# A minibinder against a YlxR domain-containing protein

The target is a YlxR domain-containing protein from Chloroflexota, and the sequence shown may be a single domain of it. The starting design is a minibinder of 68 residues.

Target sequence: MVKTASKQTKRPKHVPLRTCISCRETKSKRELLRVVRTPDGHVLIDDTGKKSGRGAYLCARLTCWKNALKSKRLEHEFEIAISDEDRANLEAYVATLPTD

Starting design: SYEEEFEELLDFIRRNRSNLQKVGTRIVLFVKRMKREGVSEGIIRRQLEEIAREFGMDFAMKIFNYFN

A model of the two together, with the target as the first chain:
């Protein structure tokens, strides 16, 4: 008897999970934004997931980012002071995120 | 003067209109400087409303709301 499908049964996809450093919820990393500390000390949004450096994940929500940026959490996580330029870049991006 | 800085910002936006992140960063820096210099939130809001109307950049108001 041929199996019901050539792929057998539909399996749950393996989706890596990550935890938002602000709200502590664990989600598929596809639902989170990655922020990285690059080797040269910049803190940037990593749209592709391919930027080199230490990464952290946050929900794509204003409240999570505002809390992380106001609370030193990213600076503690990355063990670096975030430059004024990098902070302004992050804040410009964050201003476009949903409030809820 | 802050009026001169605003005109420079408008020129910057005109030159860099296709690069929203670059424009957004410059607007954030403008707002931070105006607040540091004691410019009232009402003046800053009206300037960012002008940007939103002229350039169709409603995110300028989102930046203002982030800082308030």
């Amino acid at each position: 008897m041929v199996k019901t499908a050539s792929k057998q049964t539909k399996r749950p996809k393996h989706v890596p999970l990550r935890t938002c450093i602000s709200c502590r919820e664990t989600k598929s990393k596809r639902e989170l934004l990655r922020v990285v500390r690059t080797p040269d000390g910049h803190v940037l949004i990593d749209d592709t997931g391919k930027k080199s450096g230490r990464g952290a994940y946050l929900c794509a929500r204003l409240t999570c980012w505002k809390n992380a940026l106001k609370s030193k959490r990213l600076e503690h996580e990355f063990e670096i002071a975030i430059s004024d330029e990098d902070r302004a870049n992050l804040e410009a991006y964050v201003a476009t995120l949903p409030t809820d | 003067s802050y009026e001169e800085e605003f005109e420079e910002l408008l020129d910057f936006i005109r030159r860099n209109r296709s690069n929203l992140q670059k424009v957004g960063t410059r607007i954030v820096l403008f707002v931070k400087r105006m607040k540091r210099e004691g410019v009232s939130e009402g003046i800053i809001r009206r300037q960012l409303e002008e940007i939103a109307r002229e350039f169709g950049m409603d995110f300028a108001m989102k930046i203002f709301n982030y800082f308030n």

Every structure and every statement about binding here comes from computation, not from experiment.

The binder meets a helical surface of the target with its second and fourth helices. On the second, Gln21 forms a hydrogen bond to the backbone of target Asn89, and Thr25 hydrogen-bonds to the same residue while resting against it and target Ala88. Binder Val28 lies against target Ala88, Glu91 and Ala92, binder Leu29 also meets Ala88, and binder Lys32 forms a salt bridge with Glu91.

On the fourth helix, Ile63 touches target Ala95 and Phe67 touches target Glu91. Binder Tyr66 lies against target Leu62, Lys66 and Glu91, with a hydrogen bond to Glu91 and a backbone hydrogen bond to Lys66.

Each trial applies one or more swaps to the running best, which at first is this starting design.

## 1. Val28→Leu

With Val28→Leu, binding is expected to fall far below that of the running best. The binder's valine sits against target Ala88, Glu91 and Ala92, whereas the leucine variant cannot be placed reliably on the target. Alanines have very short side chains, so a helix facing them can approach closely. Leucine is hydrophobic like valine but reaches farther, and it probably props the surfaces apart.

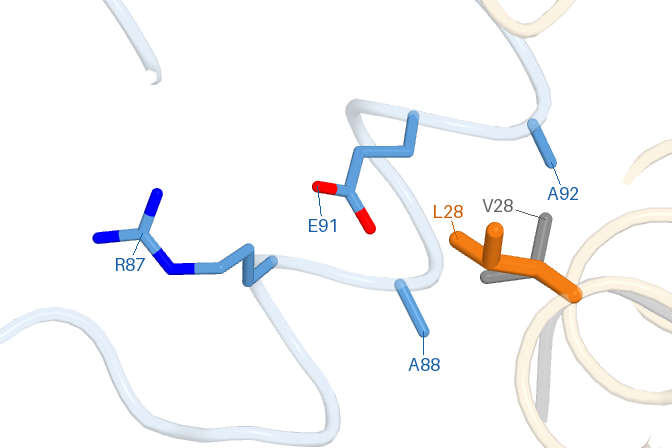
Val28→Leu laid onto the earlier design's pose near target Arg87, Ala88, Glu91 and Ala92, with the old side chain gray, the new one orange and target residues blue. The close-ups each come from a single predicted structure, whose polar contacts are dashed; the discussion ignores those that don't recur across predictions.

## 2. Gln21→Ile

Upon Gln21→Ile, the complex is predicted to form much less readily. The binder's glutamine donates a hydrogen bond to the backbone of target Asn89, which an isoleucine side chain cannot do. No dependable arrangement emerges for the variant, suggesting that this site needs a polar partner more than added hydrophobic surface.

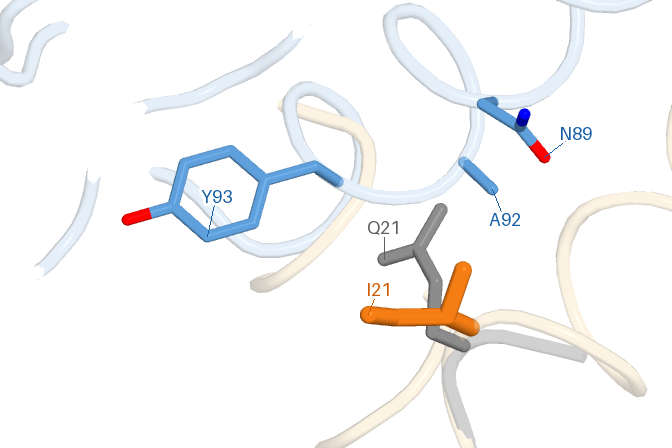
Gln21→Ile overlaid on the earlier design's pose, with target Asn89, Ala92 and Tyr93.

## 3. Tyr66→Asp

In this binder, Tyr66→Asp reduces predicted binding. The tyrosine spans target Leu62, Lys66 and Glu91, and with aspartate the position of the binder becomes uncertain. A carboxylate might look a good match for the target's lysine, but the swap removes a broad ring and brings negative charge toward Glu91. Either cost could outweigh that attraction.

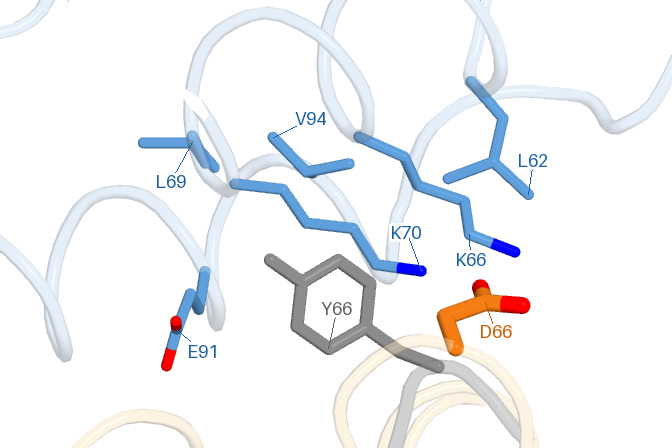
Tyr66→Asp with target Leu62, Lys66, Leu69, Lys70, Glu91 and Val94.

## 4. Tyr66→Trp

Modelled binding strength for the Tyr66→Trp variant is higher than for the running best. The tryptophan keeps contact with target Leu62, Lys66 and Glu91 and extends to Trp65, Leu69, Val94 and Ala95. The tyrosine's hydrogen bonds disappear, and binder Ile63 and Phe67 loosen their hold on target Ala95 and Glu91, respectively. Wider coverage of a largely nonpolar patch appears to repay those losses in this design. Trp66 is carried forward.

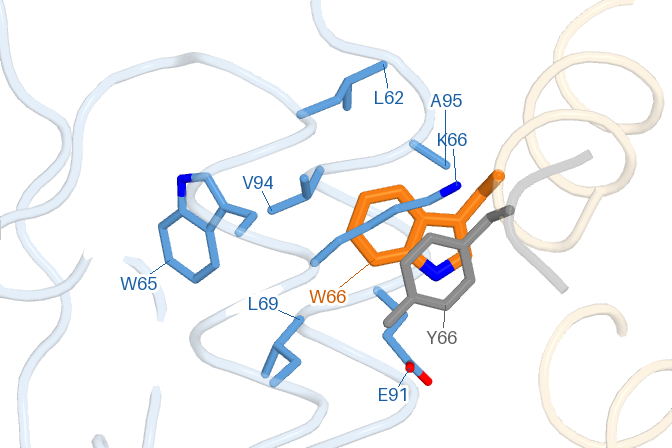
Tyr66→Trp among target Leu62, Trp65, Lys66, Leu69, Glu91, Val94 and Ala95.

## 5. Gly24→Phe

In terms of predicted binding, Gly24→Phe is a step backward from the running best. The binder's glycine only grazes target Ala92, while the phenylalanine reaches target Thr96. The new contact does not explain the decline. One possibility is that the lack of a side chain lets the second helix settle close to the target, and a ring disturbs that fit.

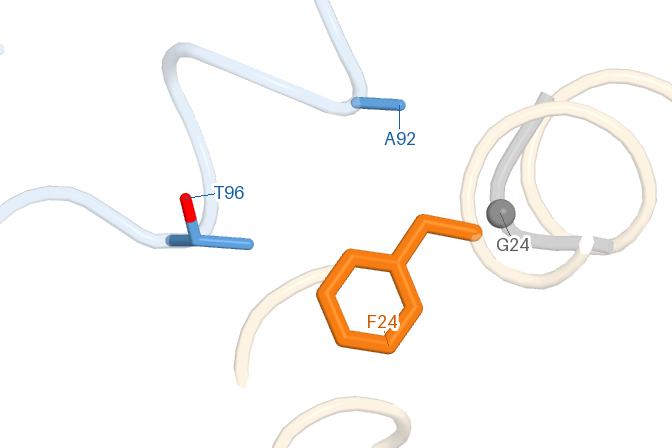
Gly24→Phe beside target Ala92 and Thr96.

## 6. Leu29→Tyr

The Leu29→Tyr variant is predicted to bind far more weakly than the running best. The binder's leucine gives target Ala88 a nonpolar neighbor, and with tyrosine no credible docked structure is found. A long, rigid ring tipped with a hydroxyl may be hard to accommodate where a branched aliphatic side chain fits.

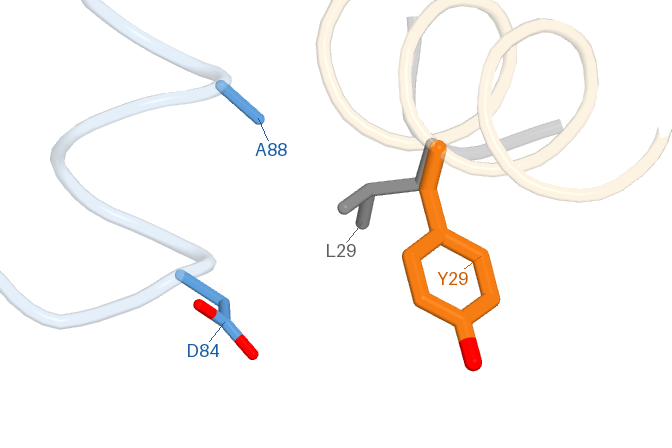
Leu29→Tyr superposed on the earlier design's pose, near target Asp84 and Ala88.

## 7. Val28→Tyr

For the Val28→Tyr variant, binding is expected to decrease sharply relative to the running best. The valine's fit against target Ala88, Glu91 and Ala92 gives way to an uncertain placement. Tyrosine is bulkier still than leucine, so the result supports the inference that binder position 28 has little spare room.

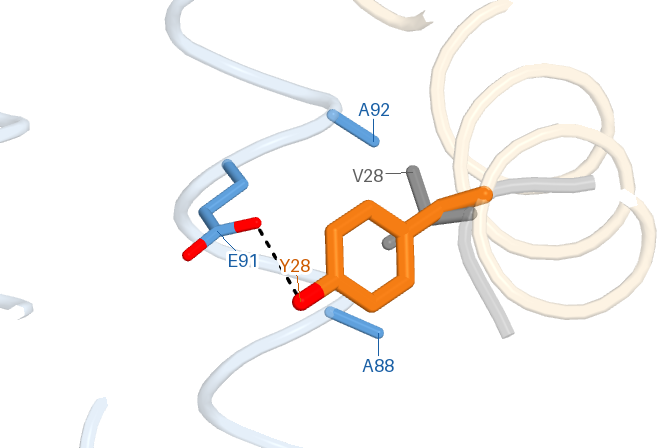
Val28→Tyr with target Ala88, Glu91 and Ala92.

## 8. Trp66→Glu

Upon Trp66→Glu, the modelled complex forms far less readily. The binder's tryptophan covers the patch that includes target Leu62, Trp65, Leu69, Val94 and Ala95, whereas the glutamate variant has no well-defined binding mode. As with aspartate, the likely costs are lost nonpolar surface and an acid near target Glu91. The extra reach of glutamate offers no remedy.

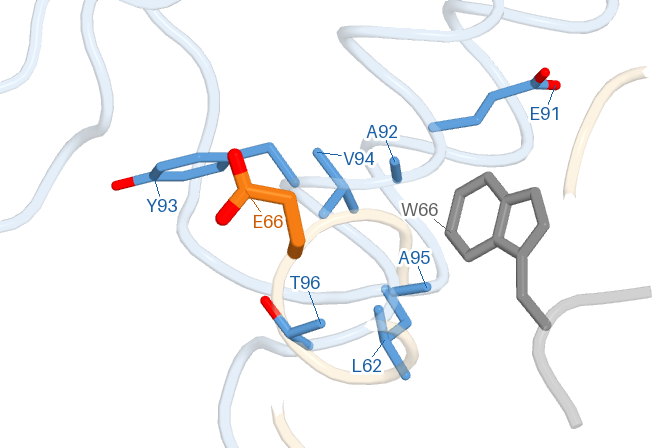
Trp66→Glu laid onto the earlier design's pose, with target Leu62 and the stretch from Glu91 to Thr96.

## 9. Met57→Ala

In this binder, Met57→Ala lowers computed binding. Position 57 lies in a binder loop, and neither residue makes lasting contact with the target, so the contacts leave the result unexplained. A larger hydrophobic side chain may help support the binder's own fold and position the fourth helix.

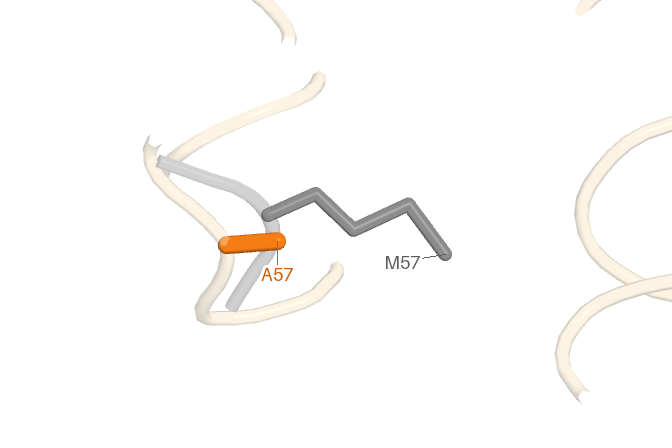
Met57→Ala, with the old binder laid onto the new pose and no target residue near enough to be drawn.

## 10. Phe67→Lys

Predicted binding strength for the Phe67→Lys variant is far lower than for the running best. In the current design the binder's phenylalanine only brushes target Glu91, and a lysine could in principle pair with that acid. Yet the variant finds no convincing position on the target. So light a contact hardly accounts for the loss, and the ring may also contribute to packing within the binder.

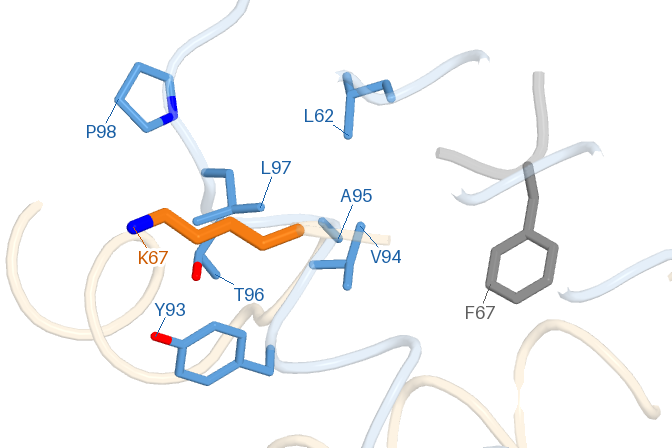
Phe67→Lys overlaid on the earlier design's pose, with target Leu62 and the stretch from Tyr93 to Pro98.

## 11. Phe59→Asp/Ile63→Glu

For predicted binding, Phe59→Asp/Ile63→Glu is a large step backward from the running best. Binder Phe59 rests on target Thr96, and binder Ile63 is in marginal contact with target Ala95. With acids at both positions, the complex is no longer modelled reliably. The two lie a helical turn apart, where like charges may repel each other as well as being a poor match for an uncharged surface. The loss cannot be assigned to either swap alone.

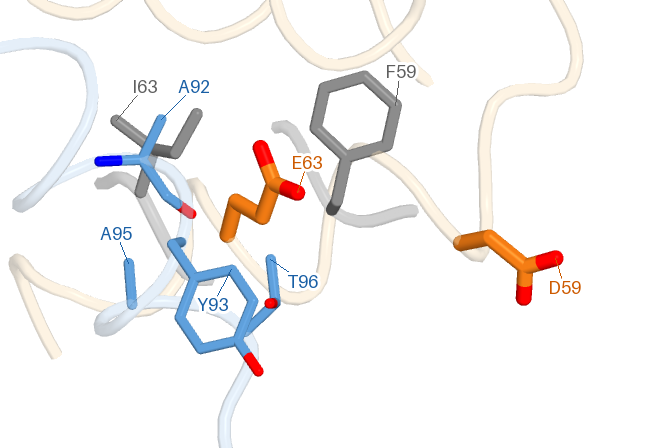
Phe59→Asp/Ile63→Glu superposed on the earlier design's pose, near target Ala92, Tyr93, Ala95 and Thr96.

## 12. Val28→Trp

With Val28→Trp, the binder is expected to bind much more weakly than the running best. Again the valine's contacts with target Ala88, Glu91 and Ala92 are replaced by no trustworthy arrangement. Leucine, tyrosine and tryptophan differ in shape and polarity, but all are larger than valine, so crowding is the simplest shared explanation.

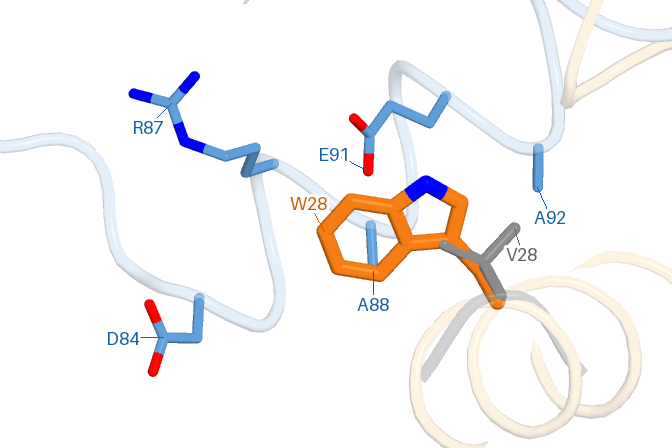
Val28→Trp laid onto the earlier design's pose, with target Asp84, Arg87, Ala88, Glu91 and Ala92.

## 13. Leu29→Lys/Trp66→Gln

Once Leu29→Lys/Trp66→Gln is introduced, binding is expected to drop steeply relative to the running best. Binder Leu29 had covered target Ala88, and binder Trp66 the patch around target Leu62 and Val94. The variant's placement is unresolved. Both contact helices trade a hydrophobic side chain for a polar one, which plausibly weakens both footholds, although the share due to each swap is unknown.

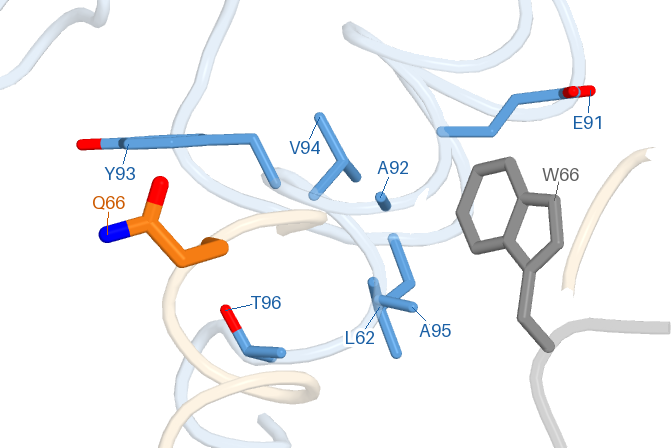
The Trp66→Gln swap overlaid on the earlier design's pose, with target Leu62 and the stretch from Glu91 to Thr96.

## 14. Lys32→Phe

Upon Lys32→Phe, the complex is predicted to form far less readily. The binder's lysine makes a salt bridge with target Glu91, and the phenylalanine variant does not settle into a clear position. Glu91 already has nonpolar binder side chains around it. Replacing its charged partner with another probably leaves the carboxylate shielded from water without compensation.

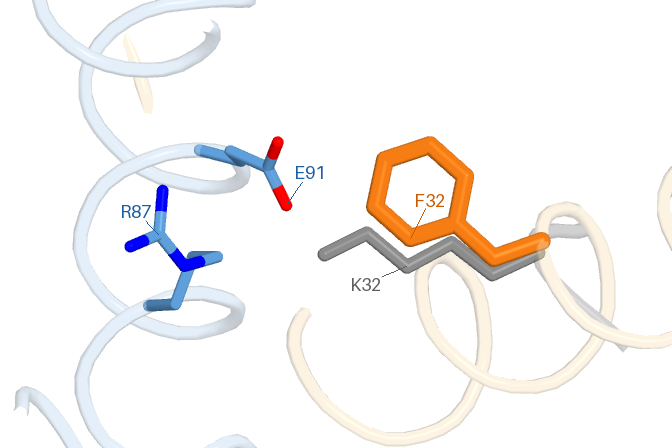
Lys32→Phe superposed on the earlier design's pose, beside target Arg87 and Glu91.

## 15. Gln21→Asn/Met57→Leu

In this binder, Gln21→Asn/Met57→Leu boosts predicted binding. Where the glutamine bonded to the backbone of target Asn89, the shorter asparagine also makes a hydrogen bond to that residue. Leu57, like the methionine before it, has no persistent contact with the target. Elsewhere, binder Lys62 comes to rest against target Thr96.

Both swaps are conservative, keeping the amide that isoleucine lacked at position 21 and the hydrophobic bulk that alanine lacked at position 57. They may allow a better seating of the binder, but neither can be credited separately. Both are carried forward, along with Trp66.

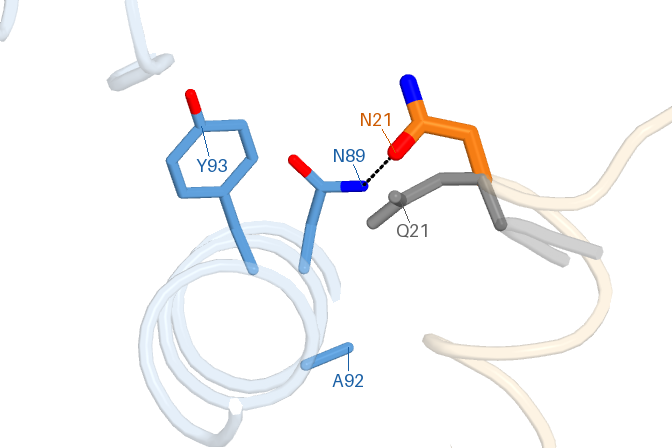
The Gln21→Asn swap near target Asn89, Ala92 and Tyr93.

## 16. Trp66→Tyr

Binding strength for the Trp66→Tyr variant is modelled as higher than for the running best. The tyrosine gives up target Trp65 and Leu69 but retains Leu62, Lys66, Glu91, Val94 and Ala95. It also keeps a backbone hydrogen bond to target Lys66, which the tryptophan makes in the current design. Binder Phe67 regains firm contact with target Glu91.

This reverses the swap of trial 4, but in a binder that now contains Asn21 and Leu57. Here tyrosine reaches target Val94 and Ala95, as it did not at the start, so the larger ring may have less to add. Which aromatic is preferred evidently depends on the rest of the binder. Tyr66 is carried forward.

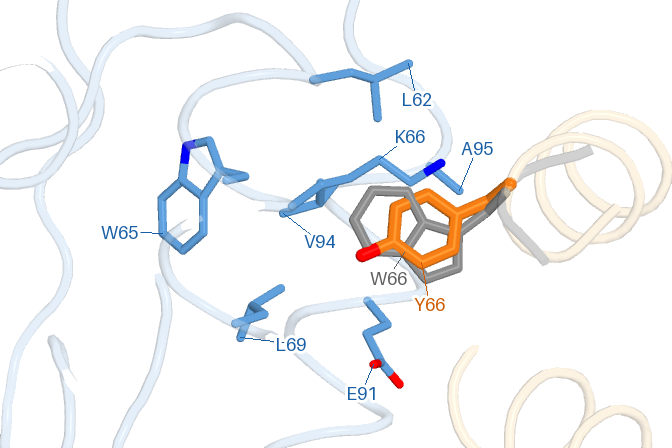
Trp66→Tyr among target Leu62, Trp65, Lys66, Leu69, Glu91, Val94 and Ala95.

## 17. Phe67→Tyr

In terms of computed binding, Phe67→Tyr is a setback relative to the running best. The binder's phenylalanine lies against target Glu91, while the tyrosine forms a hydrogen bond to it instead. Such a bond must repay the cost of taking both groups away from water, and here it may not make up for the lost packing. Together with the lysine result, this suggests a preference for a nonpolar ring at position 67.

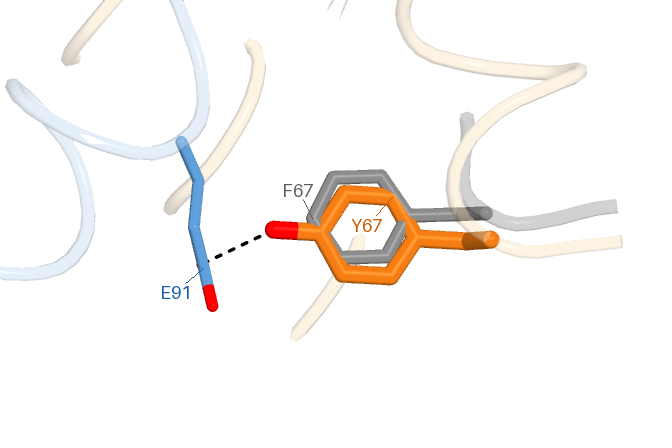
Phe67→Tyr beside target Glu91.

## The final design and the target's preferences

The best design overall comes from trial 16. It differs from the start only by Gln21→Asn/Met57→Leu, since position 66 has returned to tyrosine. Its predicted binding is far stronger than that of the starting design, and its interface is modelled with confidence.

Final design: SYEEEFEELLDFIRRNRSNLNKVGTRIVLFVKRMKREGVSEGIIRRQLEEIAREFGLDFAMKIFNYFN

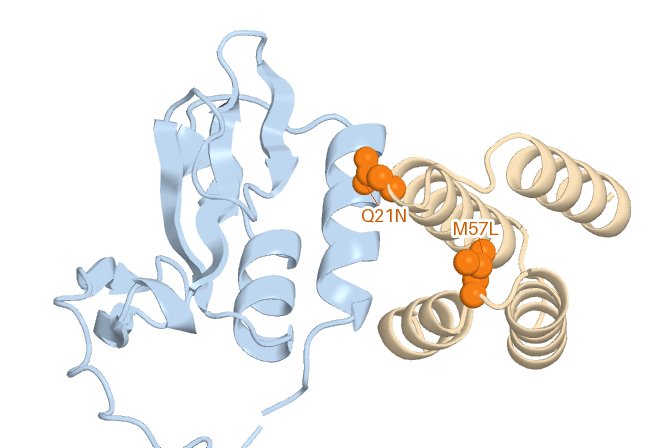
The whole final complex, with the target pale blue, the binder pale orange and the side chains that differ from the start shown as orange spheres.

On the binder's second helix, the predictions favor a close fit against target Ala88 and Ala92, with compact Val28, aliphatic Leu29 and glycine in preference to phenylalanine at position 24. They favor polar partners for the polar target residues: an amide at binder position 21 for Asn89, and Lys32 for Glu91. Binder Thr25 also bonds to Asn89, though it is never varied.

On the fourth helix, they favor an aromatic residue at position 66 to cover target Leu62, Lys66, Glu91, Val94 and Ala95, with tyrosine ahead of tryptophan once Asn21 and Leu57 are present. Phenylalanine is preferred at position 67, and binder Lys62 adds a contact with target Thr96. Away from the interface, a sizeable hydrophobic residue appears to suit loop position 57.

The predictions argue against extra bulk at binder position 28, tyrosine at 29, and hydrophobic replacements for the polar partners at 21 and 32. They also disfavor acids at 66 or at 59 and 63 together, polar residues at 29 and 66 together, and trading the nonpolar ring at 67 for a charge or a hydrogen bond.